# Antibody Fv interface with ErpA

The target is the putative iron-sulfur cluster insertion protein ErpA from Cupriavidus metallidurans.

Target sequence: MNAVAEAPATEDVPAPFVFTDSAADKVKQLIEEEGNAELKLRVFVQGGGCSGFQYGFTFDEDVNEDDTTMVKNGVTLLIDSMSYQYLVGAEIDYKEDINGAQFVIKNPNASTTCGCGSSFSV

Starting Fv, numbered sequentially along each chain: VH: QITLKESGPTLVKPTQTLTLTCTFSGFSSSSELGQASWIRQPPGKALEWLASINILGFNYNNPSLKSRLTVTKDTSKNQVVLTMTNMDPVDTATYYCARANYKGASEVVMDVWGQGTLVTVSS VL: DIQMTQSPSSLSTSVGDRVTITCRASQGIDNYLAWYQQKPGKAPKLLIYAASTLQSGVASRFSGSGSGTDFTFTISSLQPEDVATYFCQQYYSYPVTFGQGTKLEIK

Every structure and outcome here is a computed prediction, and none rests on a binding measurement.

## The VH loops and the target's strands

Round 1 swaps VH leucine 56 to glutamate and VH tyrosine 102 to isoleucine, and predicted affinity is far lower than for the starting design. Originally, VH Leu56 rests on target Phe57 and Phe103, while VH Tyr102 lies against target Arg42, Phe44 and Thr58. The variant cannot be placed reliably. A charge on an aromatic patch is plausibly costly, but either swap could be responsible.

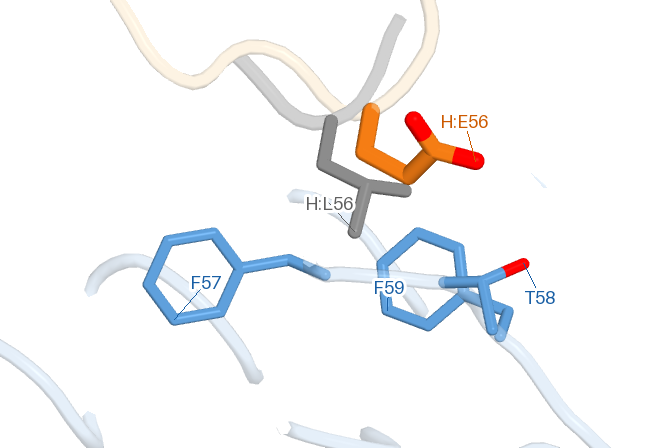
VH leucine 56 to glutamate near target Phe57, Thr58 and Phe59, with the old side chain gray, the new one orange and target residues blue. Each close-up shows one of several predicted models, with close polar atoms joined by dashes; the text counts only contacts that most of the models share.

Round 2, VH glutamate 107 to glycine, outperforms the start in silico and becomes the working design. The glutamate only grazes target Gln46, and the glycine makes no lasting contact. Hydrogen bonds appear elsewhere, from VH Ser30 to target Glu34 and from VH Tyr102 to target Asp80. Shedding an unpaired negative charge may help the loops settle on this acidic target.

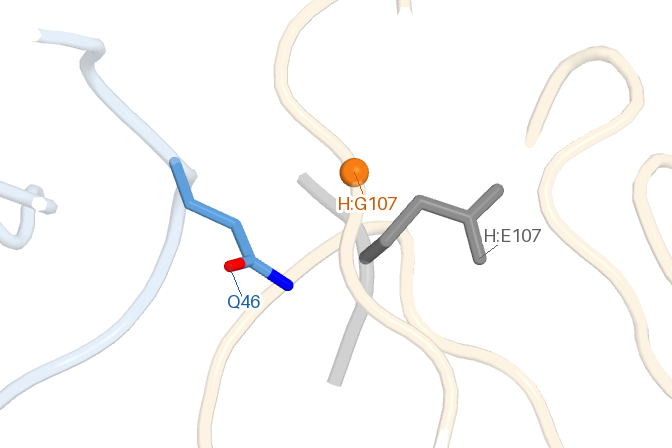
VH glutamate 107 to glycine beside target Gln46.

In round 3, VH tyrosine 60 to leucine leaves predicted affinity about the same, so the tyrosine stays. Leucine keeps the contact with target Gln54 but, lacking a hydroxyl, gives up the hydrogen bond to the backbone of target Tyr55. That bond may be dispensable, or offset by new ones from VH Ser29 to target Asn36 and Glu61.

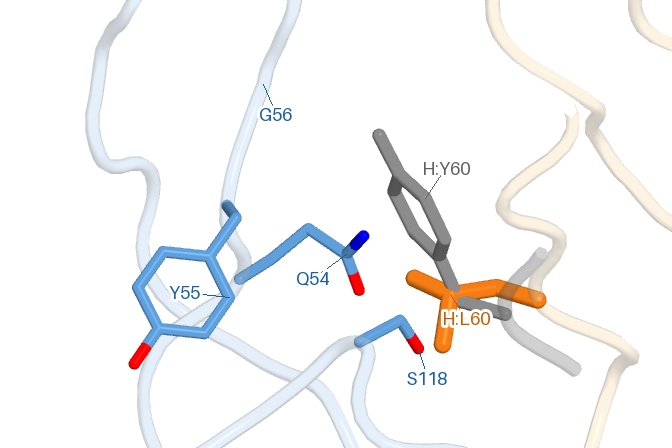
VH tyrosine 60 to leucine with target Gln54, Tyr55, Gly56 and Ser118.

Round 4 pairs VH isoleucine 55 to asparagine with VH serine 106 to tyrosine. The variant is predicted to bind far more weakly and is dropped. In the working design, VH Ile55 covers target Phe57, Thr58 and Phe59, and VH Ser106 hydrogen-bonds to target Asp80, Ser83 and the Val45 backbone. No dependable pose emerges after the swaps. An amide may suit the hydrophobic strand poorly, and a large ring may not fit the serine's polar niche.

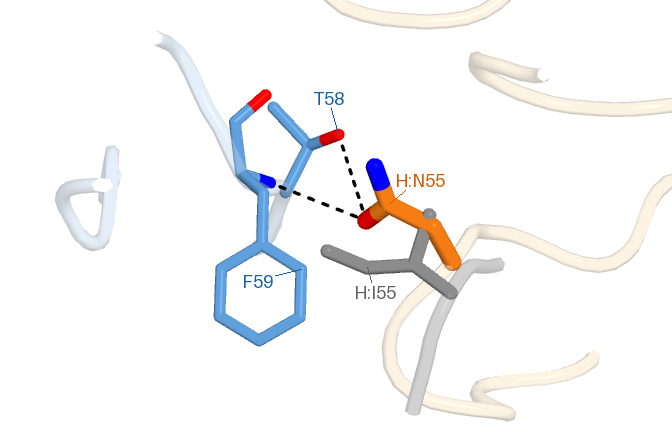
VH isoleucine 55 to asparagine near target Thr58 and Phe59.

Round 5 takes VH isoleucine 55 to proline and VH serine 106 to valine. It underperforms the working design in silico and is set aside. Proline still touches target Thr58 and Phe59 but loses Phe57, while valine trades the serine's hydrogen bonds for contact with target Met82. Either loss could explain the decline.

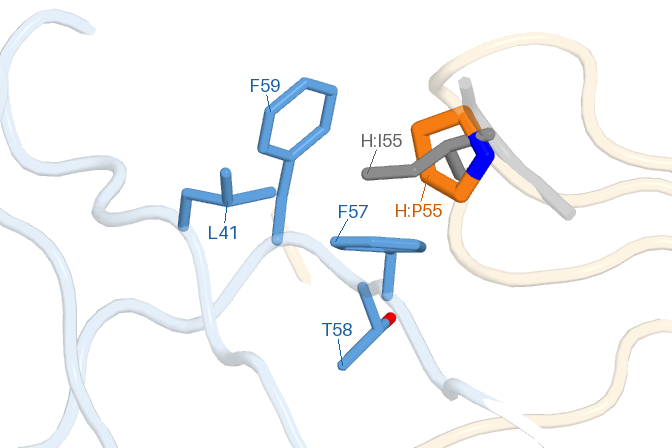
VH isoleucine 55 to proline with target Leu41, Phe57, Thr58 and Phe59.

## The helix edge and the phenylalanine patch

Round 6 swaps VH serine 29 to histidine and VL tyrosine 91 to valine, with little effect on predicted affinity, and neither is kept. Where the serine hydrogen-bonds to target Glu34, histidine bonds to that residue's backbone and leans on it and on target Gly35. VL position 91 holds target Gln46 through its own backbone, which valine does too.

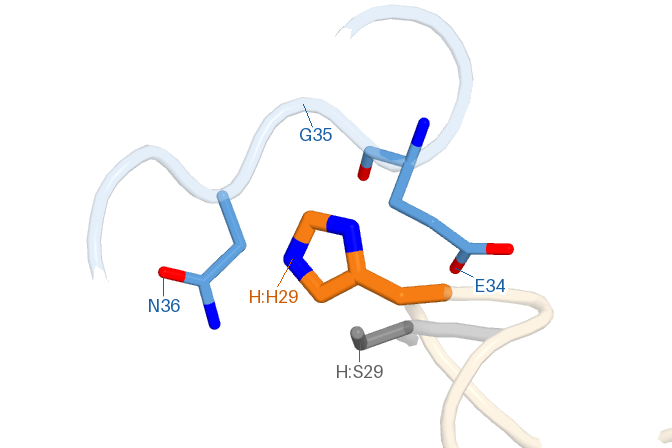
VH serine 29 to histidine beside target Glu34, Gly35 and Asn36.

With VH leucine 56 to tyrosine alone, round 7 is predicted to bind far more weakly, and leucine remains. Its fit against target Phe57 and Phe103 gives way to a complex that cannot be modelled with confidence. This single swap shows that the position is sensitive, perhaps because a rigid ring with a polar tip cannot occupy the leucine's space.

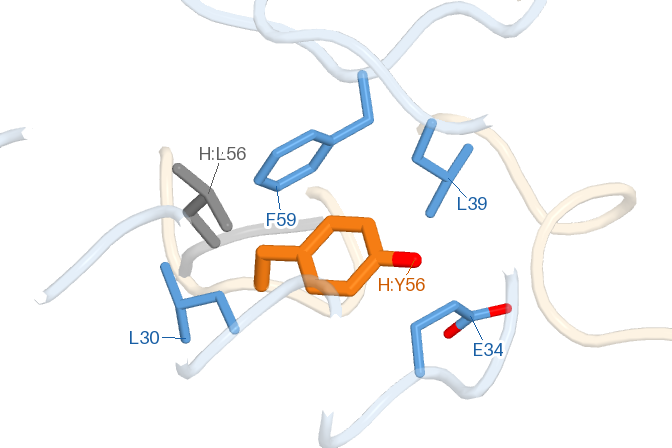
VH leucine 56 to tyrosine with target Leu30, Glu34, Leu39 and Phe59.

Round 8 combines VH phenylalanine 58 to valine with VH tyrosine 102 to aspartate. Predicted affinity is much lower, and both are discarded. Beforehand, VH Phe58 spans target Phe57, Phe103, Val104, Ile105 and Ser118, and VH Tyr102 engages target Arg42, Phe44 and Asp80. The new pose is too uncertain to read. Valine may be too short, or aspartate may forfeit the ring's packing and repel target Asp80.

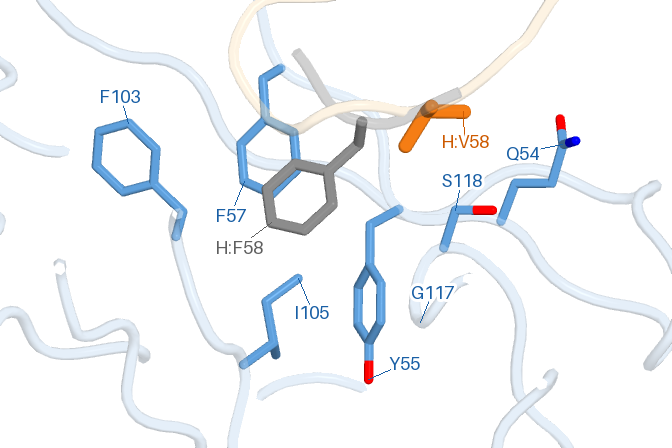
VH phenylalanine 58 to valine with target Phe57, Phe103, Ile105 and Ser118.

Round 9 swaps VH isoleucine 55 to valine and VH phenylalanine 58 to isoleucine. The result is predicted to bind more tightly and becomes the working design. VH Val55 retains target Phe57, Thr58 and Phe59, while VH Ile58 narrows its reach to target Phe57 and Phe103. The pose shifts, bringing framework residue VH Thr75 onto target Glu33 and Glu34. VH Ser29 gains a hydrogen bond to target Glu61, as those from VH Ser30 to target Glu34 and VH Asn59 to target Ser118 disappear. The smaller hydrophobic pair may seat the loop better, though neither swap can be credited alone.

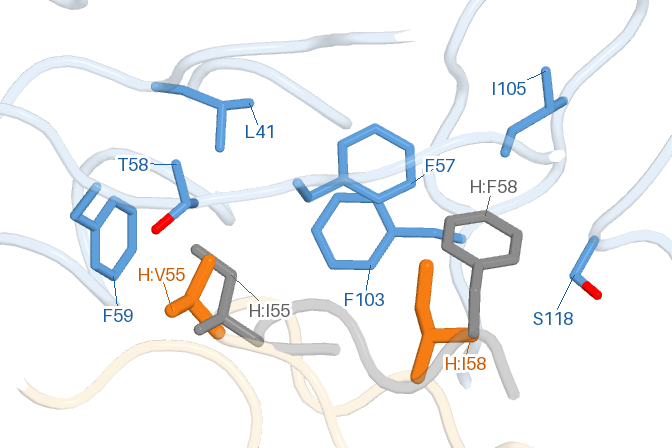
VH isoleucine 55 to valine and VH phenylalanine 58 to isoleucine with target Phe57, Thr58, Phe59 and Phe103.

In round 10, VH leucine 56 to methionine plus VH glycine 107 to tryptophan underperforms in silico and is not adopted. Methionine meets target Leu41, Phe57 and Phe103, just as leucine now does. Tryptophan reaches target Phe44, Gln46 and Gly56 and hydrogen-bonds to that glutamine, which glycine only brushes. These added contacts do not explain the decline.

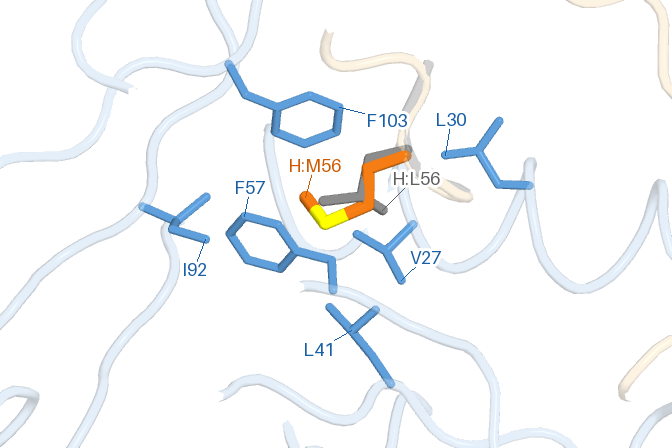
VH leucine 56 to methionine among target Val27, Leu30, Leu41, Phe57, Ile92 and Phe103.

## The glycine-rich loop and the interface rim

Round 11 swaps VL tyrosine 32 to threonine and VL serine 93 to tyrosine. Predicted affinity is lower, so the working design stands. VL Tyr32 lies on target Gly47 and hydrogen-bonds to its backbone, whereas threonine has no stable contact. At VL position 93, packing moves from target Gly48 and Gly49 to Gly47 and Gly48. Glycines offer only backbone to grip, so the lost hydrogen bond may matter, but the swaps are not tested separately.

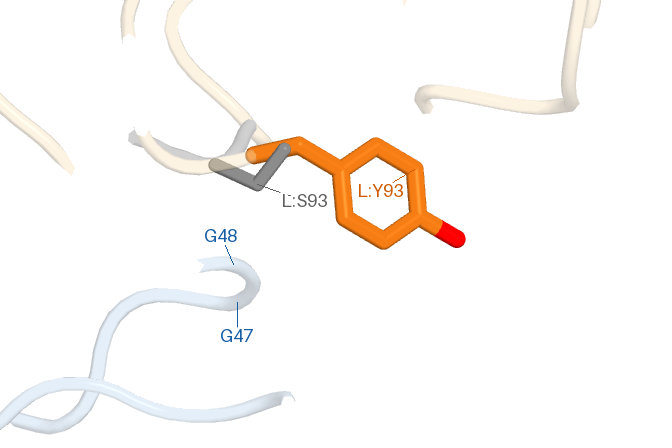
VL serine 93 to tyrosine beside target Gly47 and Gly48.

Round 12, VH asparagine 54 to aspartate with VL valine 96 to tryptophan, outperforms the working design in silico, and both swaps carry forward. VH Asp54 settles against target Phe57, which the asparagine hardly reaches. VL Trp96 skims target Gln54, where valine has no regular partner, and VH Ser31 gains a hydrogen bond to target Glu61. These modest changes suggest a closer fit without showing which swap helps.

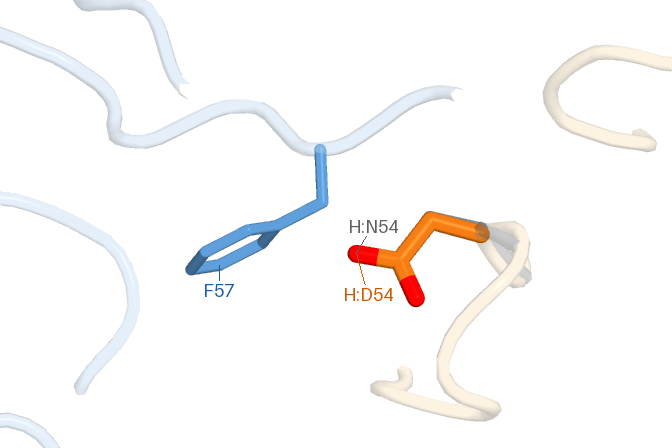
VH asparagine 54 to aspartate next to target Phe57.

Round 13 takes VH glycine 107 to arginine and VH methionine 110 to phenylalanine. It is predicted to bind about as tightly, and the working design is unchanged. Arginine makes fuller contact with target Gln46 and bonds to the backbone of target Val45, but VH Val108 loses its backbone bond to that glutamine. VH position 110 has no consistent target contact either way. Size alone therefore seems not to decide what VH position 107 accepts.

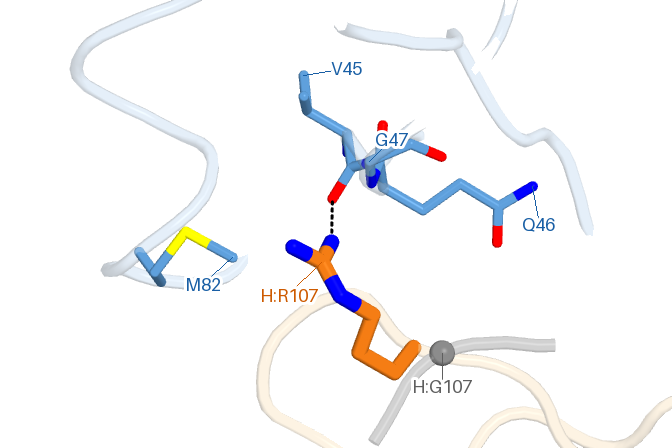
VH glycine 107 to arginine with target Val45, Gln46, Gly47 and Met82.

In round 14, VH valine 108 to leucine and VL tyrosine 92 to tryptophan roughly match the working design in silico and are not retained. Leucine keeps the backbone bond to target Gln46 but leaves target Phe44. Tryptophan still covers target Gly47 and Gly48, while its backbone bonds to target Gly48 and Gly49 instead of Gln54. Gains and losses may cancel.

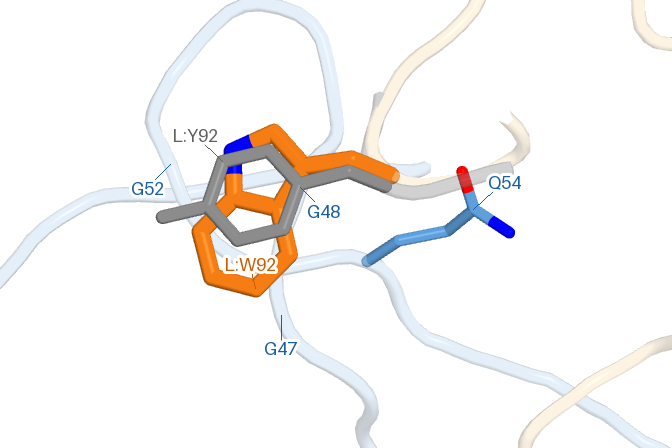
VL tyrosine 92 to tryptophan with target Gly47, Gly48, Gly52 and Gln54.

Round 15 swaps VH serine 31 to lysine and VL tyrosine 32 to serine. Predicted affinity hardly moves, and neither is kept. Lysine stays against target Glu61 but exchanges the hydrogen bond there for a salt bridge to target Asp62. VL Ser32 loses the tyrosine's hold on target Gln46 and Gly47, so that ring is apparently either dispensable or compensated for.

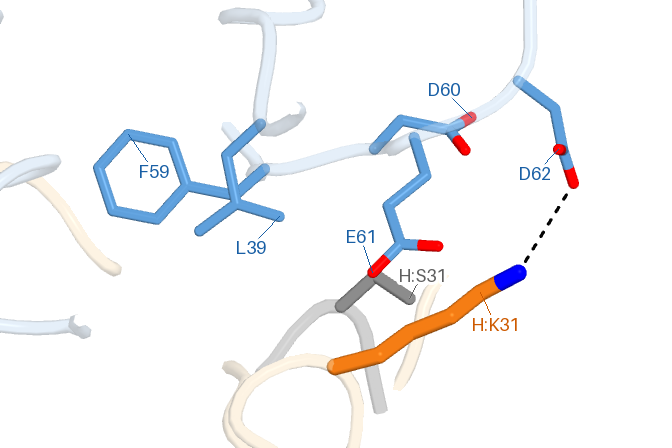
VH serine 31 to lysine near target Asp60, Glu61 and Asp62.

## The whole interface

The best design is that of round 12, predicted to bind far more tightly than the start. It carries VH Asp54, Val55, Ile58 and Gly107, together with VL Trp96.

Final Fv: VH: QITLKESGPTLVKPTQTLTLTCTFSGFSSSSELGQASWIRQPPGKALEWLASIDVLGINYNNPSLKSRLTVTKDTSKNQVVLTMTNMDPVDTATYYCARANYKGASGVVMDVWGQGTLVTVSS VL: DIQMTQSPSSLSTSVGDRVTITCRASQGIDNYLAWYQQKPGKAPKLLIYAASTLQSGVASRFSGSGSGTDFTFTISSLQPEDVATYFCQQYYSYPWTFGQGTKLEIK

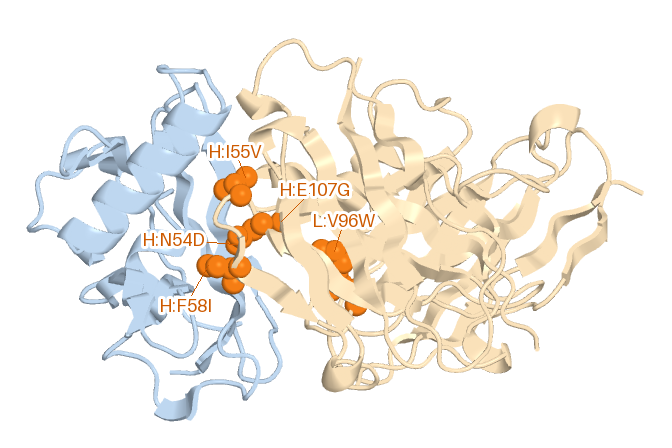
The final complex, with the target pale blue, the Fv pale orange and side chains that differ from the start as orange spheres.

The predictions favor compact aliphatic side chains on the patch around target Phe57, Phe59 and Phe103: valine at VH 55, leucine at VH 56 and isoleucine at VH 58. They also favor keeping VH Tyr102 against target Arg42, Phe44 and Asp80, serine at VH 106, glycine over glutamate at VH 107, and VH Asp54 paired with VL Trp96. Backbone hydrogen bonds from VH 108 and VL 91 to 93 hold target Gln46, Gly48 and Gln54, and several of these binder positions tolerate other side chains, as do VH 29, 31 and 60.

The clearest thing to avoid is tyrosine at VH 56. On the less direct evidence of paired swaps, the predictions also disfavor asparagine or proline at VH 55, glutamate at VH 56, losing the ring at VH 102, and larger side chains at VH 106 or VL 93.